# Nanobody substitutions against 8-oxo-dGTP diphosphatase

The target is 8-oxo-dGTP diphosphatase from Micrococcales.

Target sequence: MIDVVAAVIEEGGRTLACRRSPERHHGGLWEFPGGKVEPGETPEQALVREIREELAVEIEPLEHFTTVEKGELRLIFIRARLLTDRPTGSTDHDRLRWYLPEQLAGVEWAPSDRIAARLLAD

Starting nanobody, numbered sequentially along the chain: QVKLEESGGGLVQAGGSLRLSCAASGRTSSITAVGWFRQTPGKERELVAAIIFSIDMTHYADSVKGRFTISRDNAKSTVYLQMNSLKPEDTAVYYCAAFVRGEEDRYWGPGTQVTVSS

The predicted pose of the binder on its target:
């Protein structure tokens, strides 16, 4: 199993979604930002590192939200809040959007993120 | 409700040190993270250092890494910012902010002036 963390970042009743850059696998689809857990890291430590690297912001990890297993991947979704202002760009994404819960169902999610997005919309 | 008070600011020569304190009162057990921010004239408030209590993880802005250290004393509900090798560029008003479980808005202290003379 390869552990992957993803941040459910919420502010003002809205959740951050990030559109994968076109050159990436499933480019143009939306995801929760994150990445692989490295040896010696907890999921929360990996989350903070990945968000800093990708979005240049600092977050506080909060509670676990959900875990989805797909093939060899274990996707660990963790709620988080910003310690800094909202991100304005990303190394891995070409668009950032803040969605209300009722808007999440209409977003074109990457396959790995659909279950988490569905749960947030409920 | 949480209330914060900073102390320890002042005037110091370049190369000197100061230790800022952020004393918290009220519902302090609900605080999950503390950040030190600074604001220079004409600029937005920037995060300088943060400590996340649940995972005991610290963060530092690139401009202060190796010179500043954030720490906490849980018995006193106080978070510290040790500032060493101070530079004139560190001159700012320093604010602490508390992040509270279940609350989106953070709590701010009134700020303390740090002035580093060349």
């Amino acid at each position: 199993m390869i552990d992957v963390v993803a941040a459910v970042i919420e502010e003002g009743g809205r959740t951050l979604a990030c559109r994968r850059s076109p050159e990436r696998h499933h480019g143009g689809l939306w995801e929760f930002p994150g990445g692989k857990v490295e040896p010696g890291e907890t999921p929360e430590q990996a989350l903070v590192r990945e968000i800093r690297e990708e979005l240049a912001v600092e977050i506080e990890p909060l509670e676990h939200f959900t875990t989805v297993e797909k093939g060899e991947l274990r996707l660990i979704f963790i709620r988080a809040r910003l310690l800094t202002d909202r991100p304005t760009g990303s190394t891995d994404h070409d668009r950032l959007r803040w969605y209300l819960p009722e808007q999440l169902a209409g977003v074109e999610w990457a396959p790995s993120d659909r279950i988490a997005a569905r749960l947030l919309a409920d | 409700q949480v209330k914060l008070e900073e102390s320890g600011g002042g005037l110091v020569q370049a190369g000197g040190s100061l230790r800022l304190s952020c004393a918290a009162s009220g519902r302090t057990s609900s605080i999950t993270a503390v950040g030190w921010f600074r604001q220079t004239p004409g600029k937005e408030r920037e995060l300088v250092a943060a400590i996340i209590f649940s995972i005991d993880m610290t963060h530092y802005a690139d401009s202060v890494k190796g010179r500043f250290t954030i720490s906490r004393d849980n018995a006193k509900s106080t978070v510290y910012l040790q500032m060493n090798s101070l530079k004139p560029e560190d001159t700012a008003v320093y604010y602490c902010a508390a992040f509270v479980r279940g609350e989106e808005d953070r709590y701010w202290g009134p700020g303390t002036q740090v002035t580093v003379s060349s």

All structures and binding outcomes here are computer predictions, not measurements.

## Design 1: F99Y

What does F99Y do to the interaction with the target?

Result: It is predicted to tighten it. In the binder's CDR3, Phe99 lies against target Arg81 and Leu83. Tyrosine loses the Arg81 contact here but stays on Leu83 and adds a hydrogen bond to its backbone, which may explain the gain. This design becomes the parent for what follows.

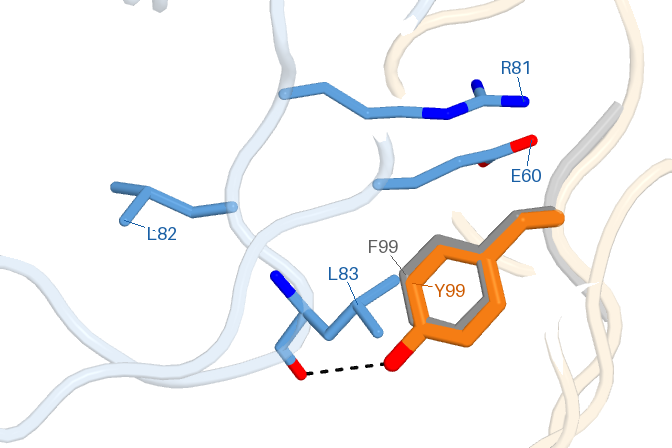
F99Y beside target Glu60, Arg81, Leu82 and Leu83, with the old side chain gray, the new one orange and target residues blue. Throughout, dashed lines are the polar contacts of just the one model drawn; the text counts only contacts that most of the models share.

## Design 2: T32R+I55D

Would T32R+I55D improve the binder?

Result: Probably not; predicted binding is far worse. In the parent, Thr32 of CDR1 hydrogen-bonds to target Glu60 and Arg81, while Ile55 of CDR2 rests on target Glu44 and Pro61. The variant has no reliable docked structure. Arginine may be too large, or aspartate may be repelled by the target glutamate; the two effects cannot be separated.

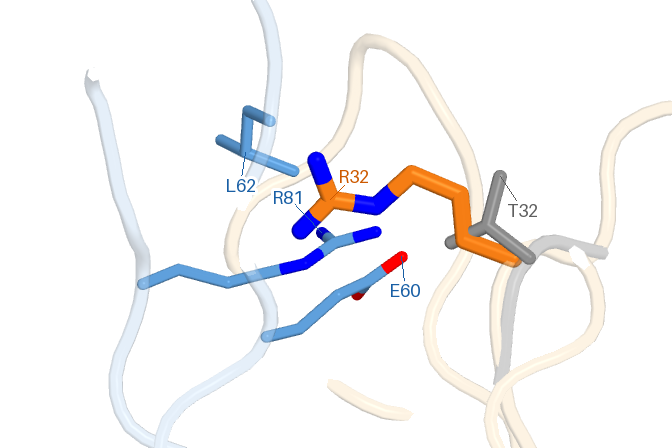
T32R overlaid on the parent's pose, with target Glu60, Leu62 and Arg81.

## Design 3: Y99E

After Y99E, how does the binder compare with the parent?

Result: It is predicted to bind far worse. Tyr99 covers target Leu83 and bonds to its backbone, whereas the glutamate variant cannot be placed with confidence. A charged side chain is probably a poor replacement for a ring against leucine.

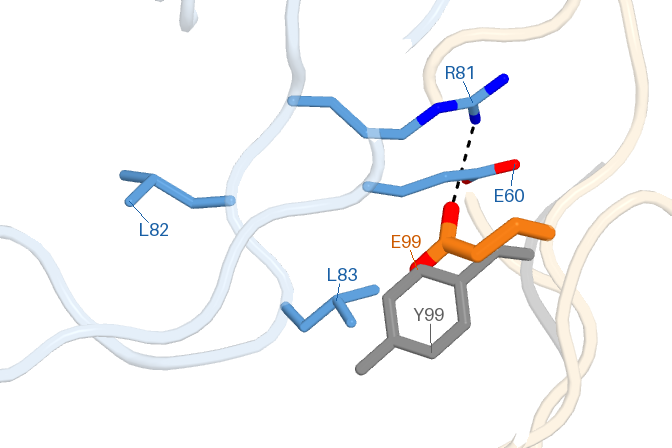
Y99E with target Glu60, Arg81, Leu82 and Leu83.

## Design 4: V100D

If we introduce V100D, does binding go down?

Result: Yes, it is predicted to drop. Valine and aspartate at this CDR3 position both hydrogen-bond to target Arg81 through their backbone, so the contacts do not explain the loss. No salt bridge appears, despite the nearby arginine.

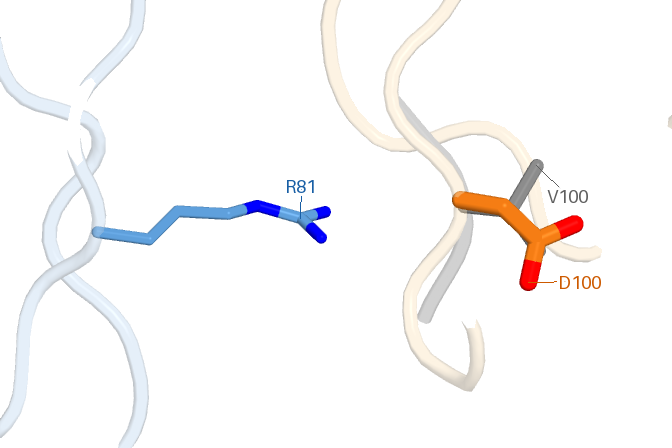
V100D with target Arg81.

## Design 5: Y99Q

What effect does Y99Q have on the interaction?

Result: The modelled interaction is much looser. Glutamine lies against target Arg81 and Leu83, and bonds to the backbone of Leu82 instead of Leu83. Since this neutral residue fares badly, as glutamate does, the missing aromatic ring is the likely common cause.

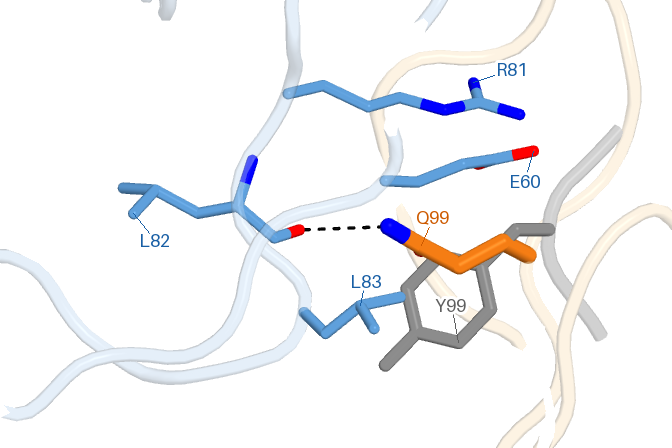
Y99Q with target Glu60, Arg81, Leu82 and Leu83.

## Design 6: I55L+H59I

Would I55L+H59I make the binder better?

Result: Probably, yes; predicted binding improves. In CDR2, Leu55 keeps the contacts with target Glu44 and Pro61. Binder Ile59 gives up histidine's hydrogen bonds to target Arg52 and Glu58, and sits against Val48 and Glu58 instead. Binder Ile52 also loses touch with target Leu83. Better nonpolar fit may outweigh the lost bonds, though neither substitution can be credited alone. Both carry forward in the new parent.

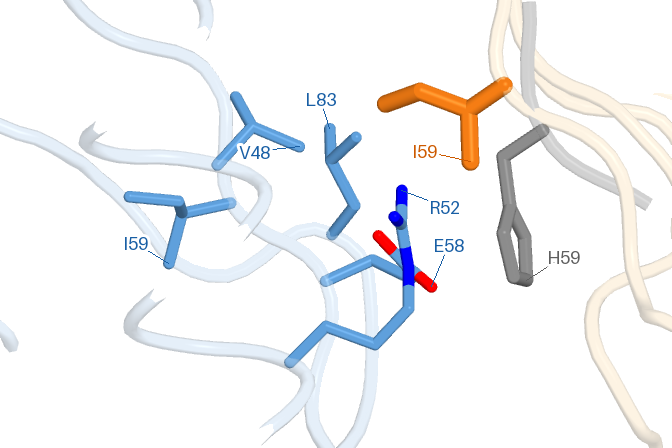
H59I with target Val48, Arg52, Glu58, Ile59 and Leu83.

## Design 7: V34M

Following V34M, how does binding compare with the parent's?

Result: It is predicted to be comparable. Neither valine nor methionine at this CDR1 position makes lasting contact with the target, which probably explains the indifference. The parent keeps Val34.

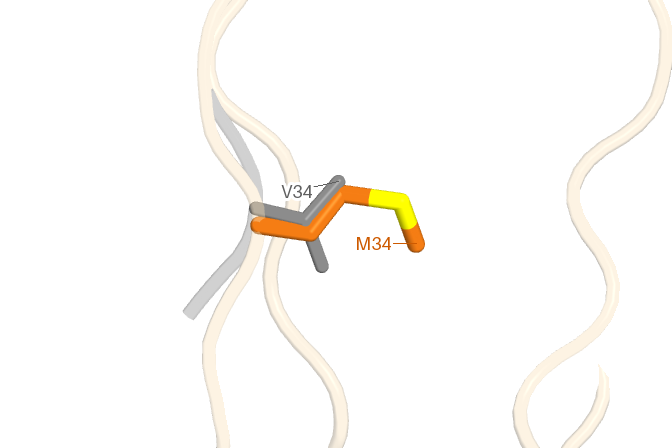
V34M, with no target residue close enough to be drawn.

## Design 8: R101N

Does binding fall if we introduce R101N?

Result: No, it is expected to hold steady. Arg101 in CDR3 only grazes target Arg81, as does asparagine, so its charge seems to matter little. The parent is unchanged.

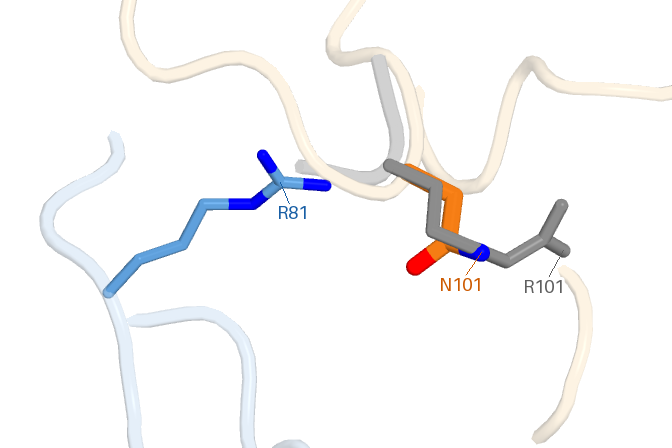
R101N with target Arg81.

## Design 9: M57S

What does M57S do to the interaction?

Result: It is predicted to loosen it. Met57 in CDR2 lies along a target helix, touching Glu44, Gln45 and Val48. Serine, probably too short, makes no persistent contact. Elsewhere, binder Ile52 regains target Leu83, while binder Arg106 loses a salt bridge to target Asp85.

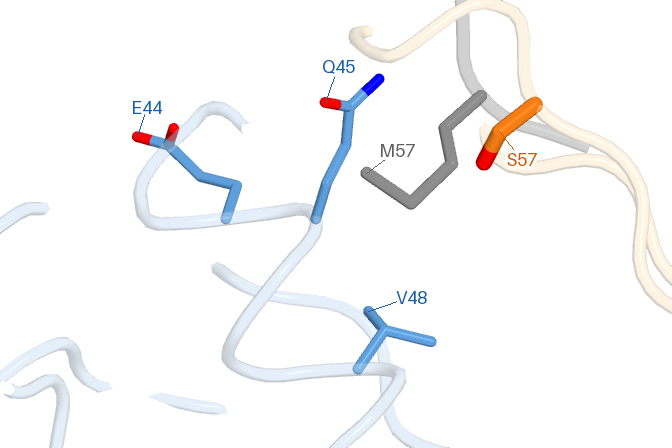
M57S with target Glu44, Gln45 and Val48.

## Design 10: Y99F

Would Y99F improve the current parent?

Result: Probably not; predicted binding looks unchanged. Both rings now rest on target Arg81 and Leu83. Phenylalanine loses the bond to the Leu83 backbone, and the salt bridge from binder Arg106 to target Asp85 also goes. Despite the gain in design 1, the hydroxyl seems dispensable in this background, and the ring more important. Tyr99 stays.

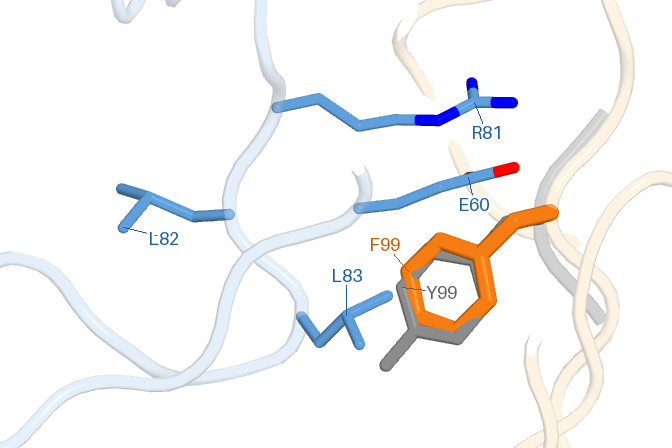
Y99F with target Glu60, Arg81, Leu82 and Leu83.

## Design 11: I59K+R101K

With I59K+R101K, how does the binder compare with the parent?

Result: It is predicted to bind far worse. Binder Lys59 still touches target Val48 and Glu58 but brings a positive charge close to target Arg52. Lys101, like arginine, only brushes target Arg81. The loss comes despite added contacts: binder Asp62 forms a salt bridge with target Arg52, and binder Ile52 meets target Leu83. Repulsion at position 59 is the likelier cause, although it is not tested alone.

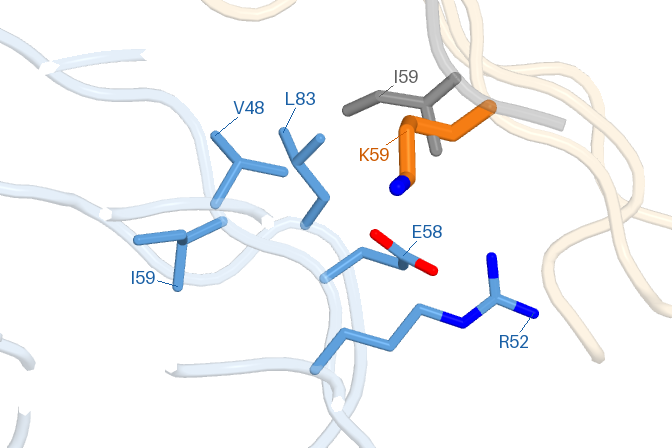
I59K with target Val48, Arg52, Glu58, Ile59 and Leu83.

## Design 12: S54R

If we introduce S54R, does binding go down?

Result: No, it is predicted to rise. Ser54 in CDR2 has no stable contact, whereas arginine hydrogen-bonds to the backbone of target Pro61 and Leu62. Its length and several hydrogen-bond donors probably let it reach carbonyl groups that serine cannot. This design becomes the parent.

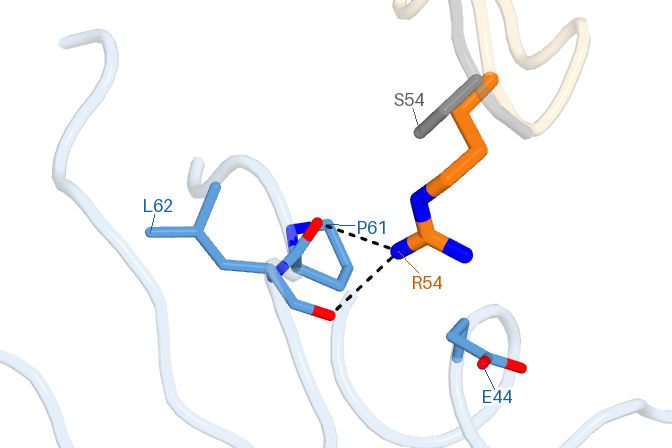
S54R with target Glu44, Pro61 and Leu62.

## Design 13: R106K

How does R106K affect the interaction?

Result: Nothing notable happens; the modelled interaction holds. Arg106 in CDR3 bonds to the backbone of target Leu83, which lysine only skims. That bond apparently contributes little. The parent retains arginine.

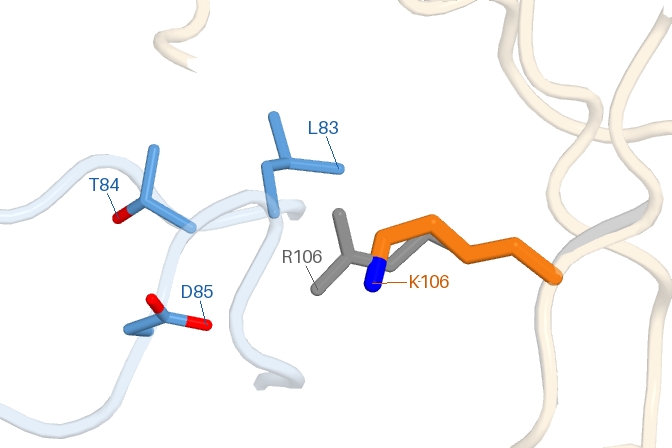
R106K with target Leu83, Thr84 and Asp85.

## Design 14: A50R

Would A50R make the binder better?

Result: Probably not; predicted binding is much worse. Ala50 in CDR2 lightly touches target Leu83, and with arginine no dependable binding arrangement emerges. There may be no room for a long, charged side chain beside that leucine.

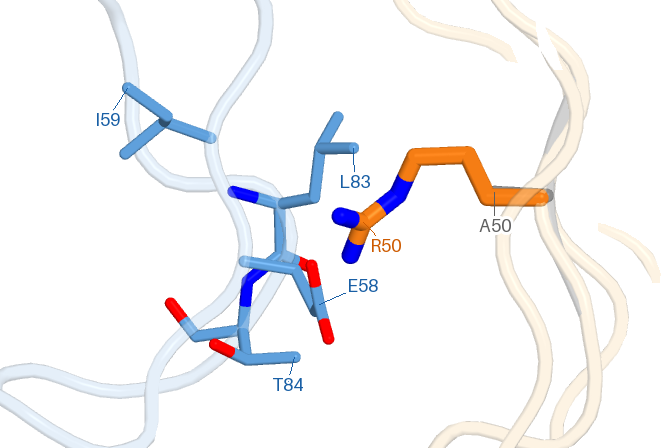
A50R overlaid on the parent's pose, with target Glu58, Ile59, Leu83 and Thr84.

## Design 15: E104K

After E104K, how does binding compare with the parent's?

Result: It is predicted to be weaker. Glu104 in CDR3 leans on target Glu11 and hydrogen-bonds to the backbone of Gly12. Lysine keeps neither contact. Although a positive charge might seem suited to this acidic stretch, lysine cannot accept a hydrogen bond as glutamate does, which may explain the loss.

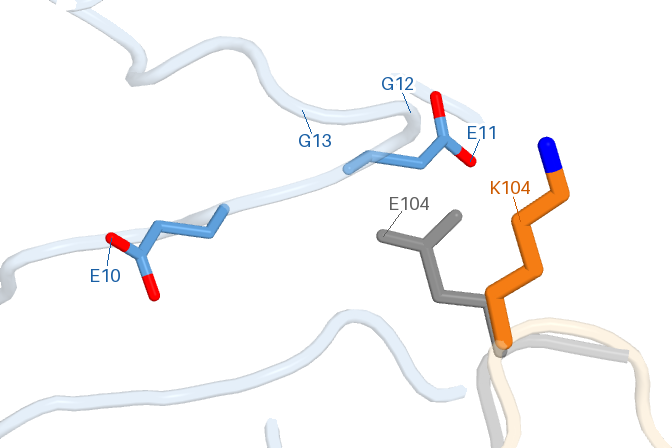
E104K with target Glu10, Glu11, Gly12 and Gly13.

## Design 16: A33W

Does binding go down if we introduce A33W?

Result: Yes, it is predicted to fall sharply. Ala33 in CDR1 just reaches target Glu60, and the tryptophan variant has no trustworthy pose. The large ring probably crowds the interface or distorts the loop.

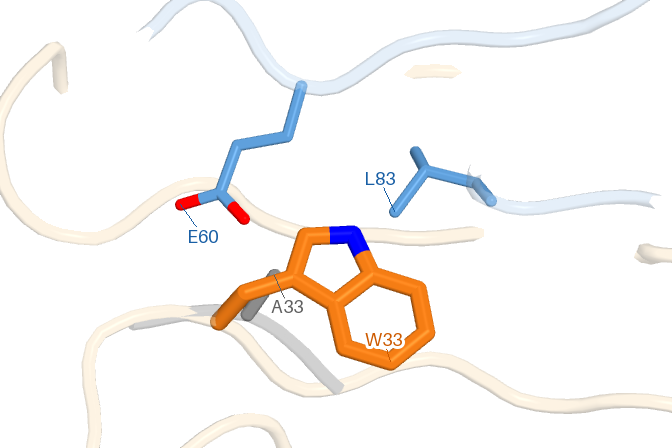
A33W with target Glu60 and Leu83.

## Design 17: T32S

What does T32S do to the interaction?

Result: The predicted interaction barely changes. Both threonine and serine hydrogen-bond to target Glu60, suggesting that a small hydroxyl-bearing side chain is enough here. The parent keeps Thr32.

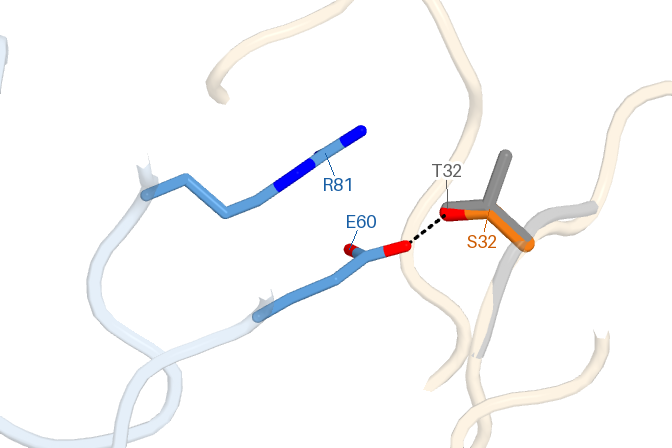
T32S with target Glu60 and Arg81.

## Design 18: I52H

Would I52H improve the binder?

Result: Probably not; predicted binding is far worse. Ile52 in CDR2 presses against target Glu60, while the histidine variant cannot be docked with confidence. A flat, polar ring may fit poorly in the space that the branched hydrocarbon fills.

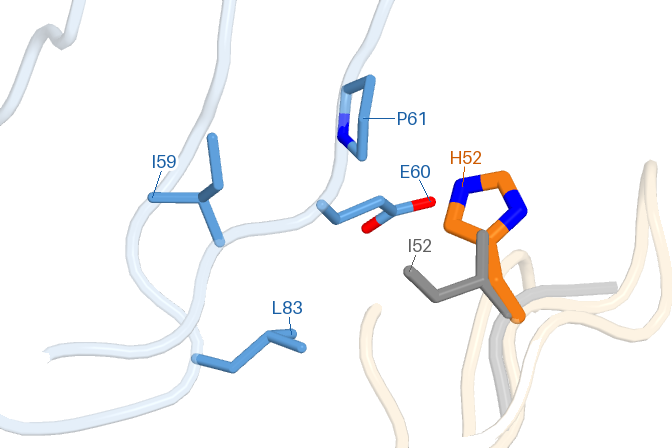
I52H overlaid on the parent's pose, with target Ile59, Glu60, Pro61 and Leu83.

## What the target wants

The best design overall is design 12, carrying S54R+I55L+H59I+F99Y. It is predicted to bind far better than the starting nanobody, with a confidently modelled interface.

Final sequence: QVKLEESGGGLVQAGGSLRLSCAASGRTSSITAVGWFRQTPGKERELVAAIIFRLDMTIYADSVKGRFTISRDNAKSTVYLQMNSLKPEDTAVYYCAAYVRGEEDRYWGPGTQVTVSS

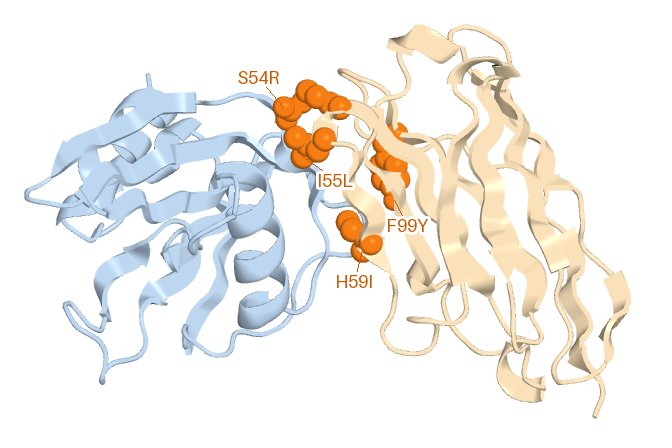
The final complex, with the target pale blue, the binder pale orange and side chains that differ from the start as orange spheres.

The predictions favor an aromatic ring at binder position 99, against target Arg81 and Leu83. In CDR2 they favor nonpolar side chains: Ile52 on target Glu60, Leu55 on Glu44 and Pro61, Met57 along the helix, and Ile59 on Glu58. The support for Leu55 and Ile59 applies to them as a pair.

Among polar contacts, they favor binder Arg54 reaching the backbone of target Pro61 and Leu62, binder Glu104 bonding to target Gly12, and threonine or serine at position 32 facing target Glu60. Binder positions 34, 101 and 106 tolerate the substitutions tried.

The predictions disfavor bulky replacements for binder Ala33 and Ala50, histidine at 52, serine at 57, glutamate or glutamine at 99, aspartate at 100 and lysine at 104. Arginine at 32, aspartate at 55 and lysine at 59 are also suspect, though each is seen only alongside another substitution.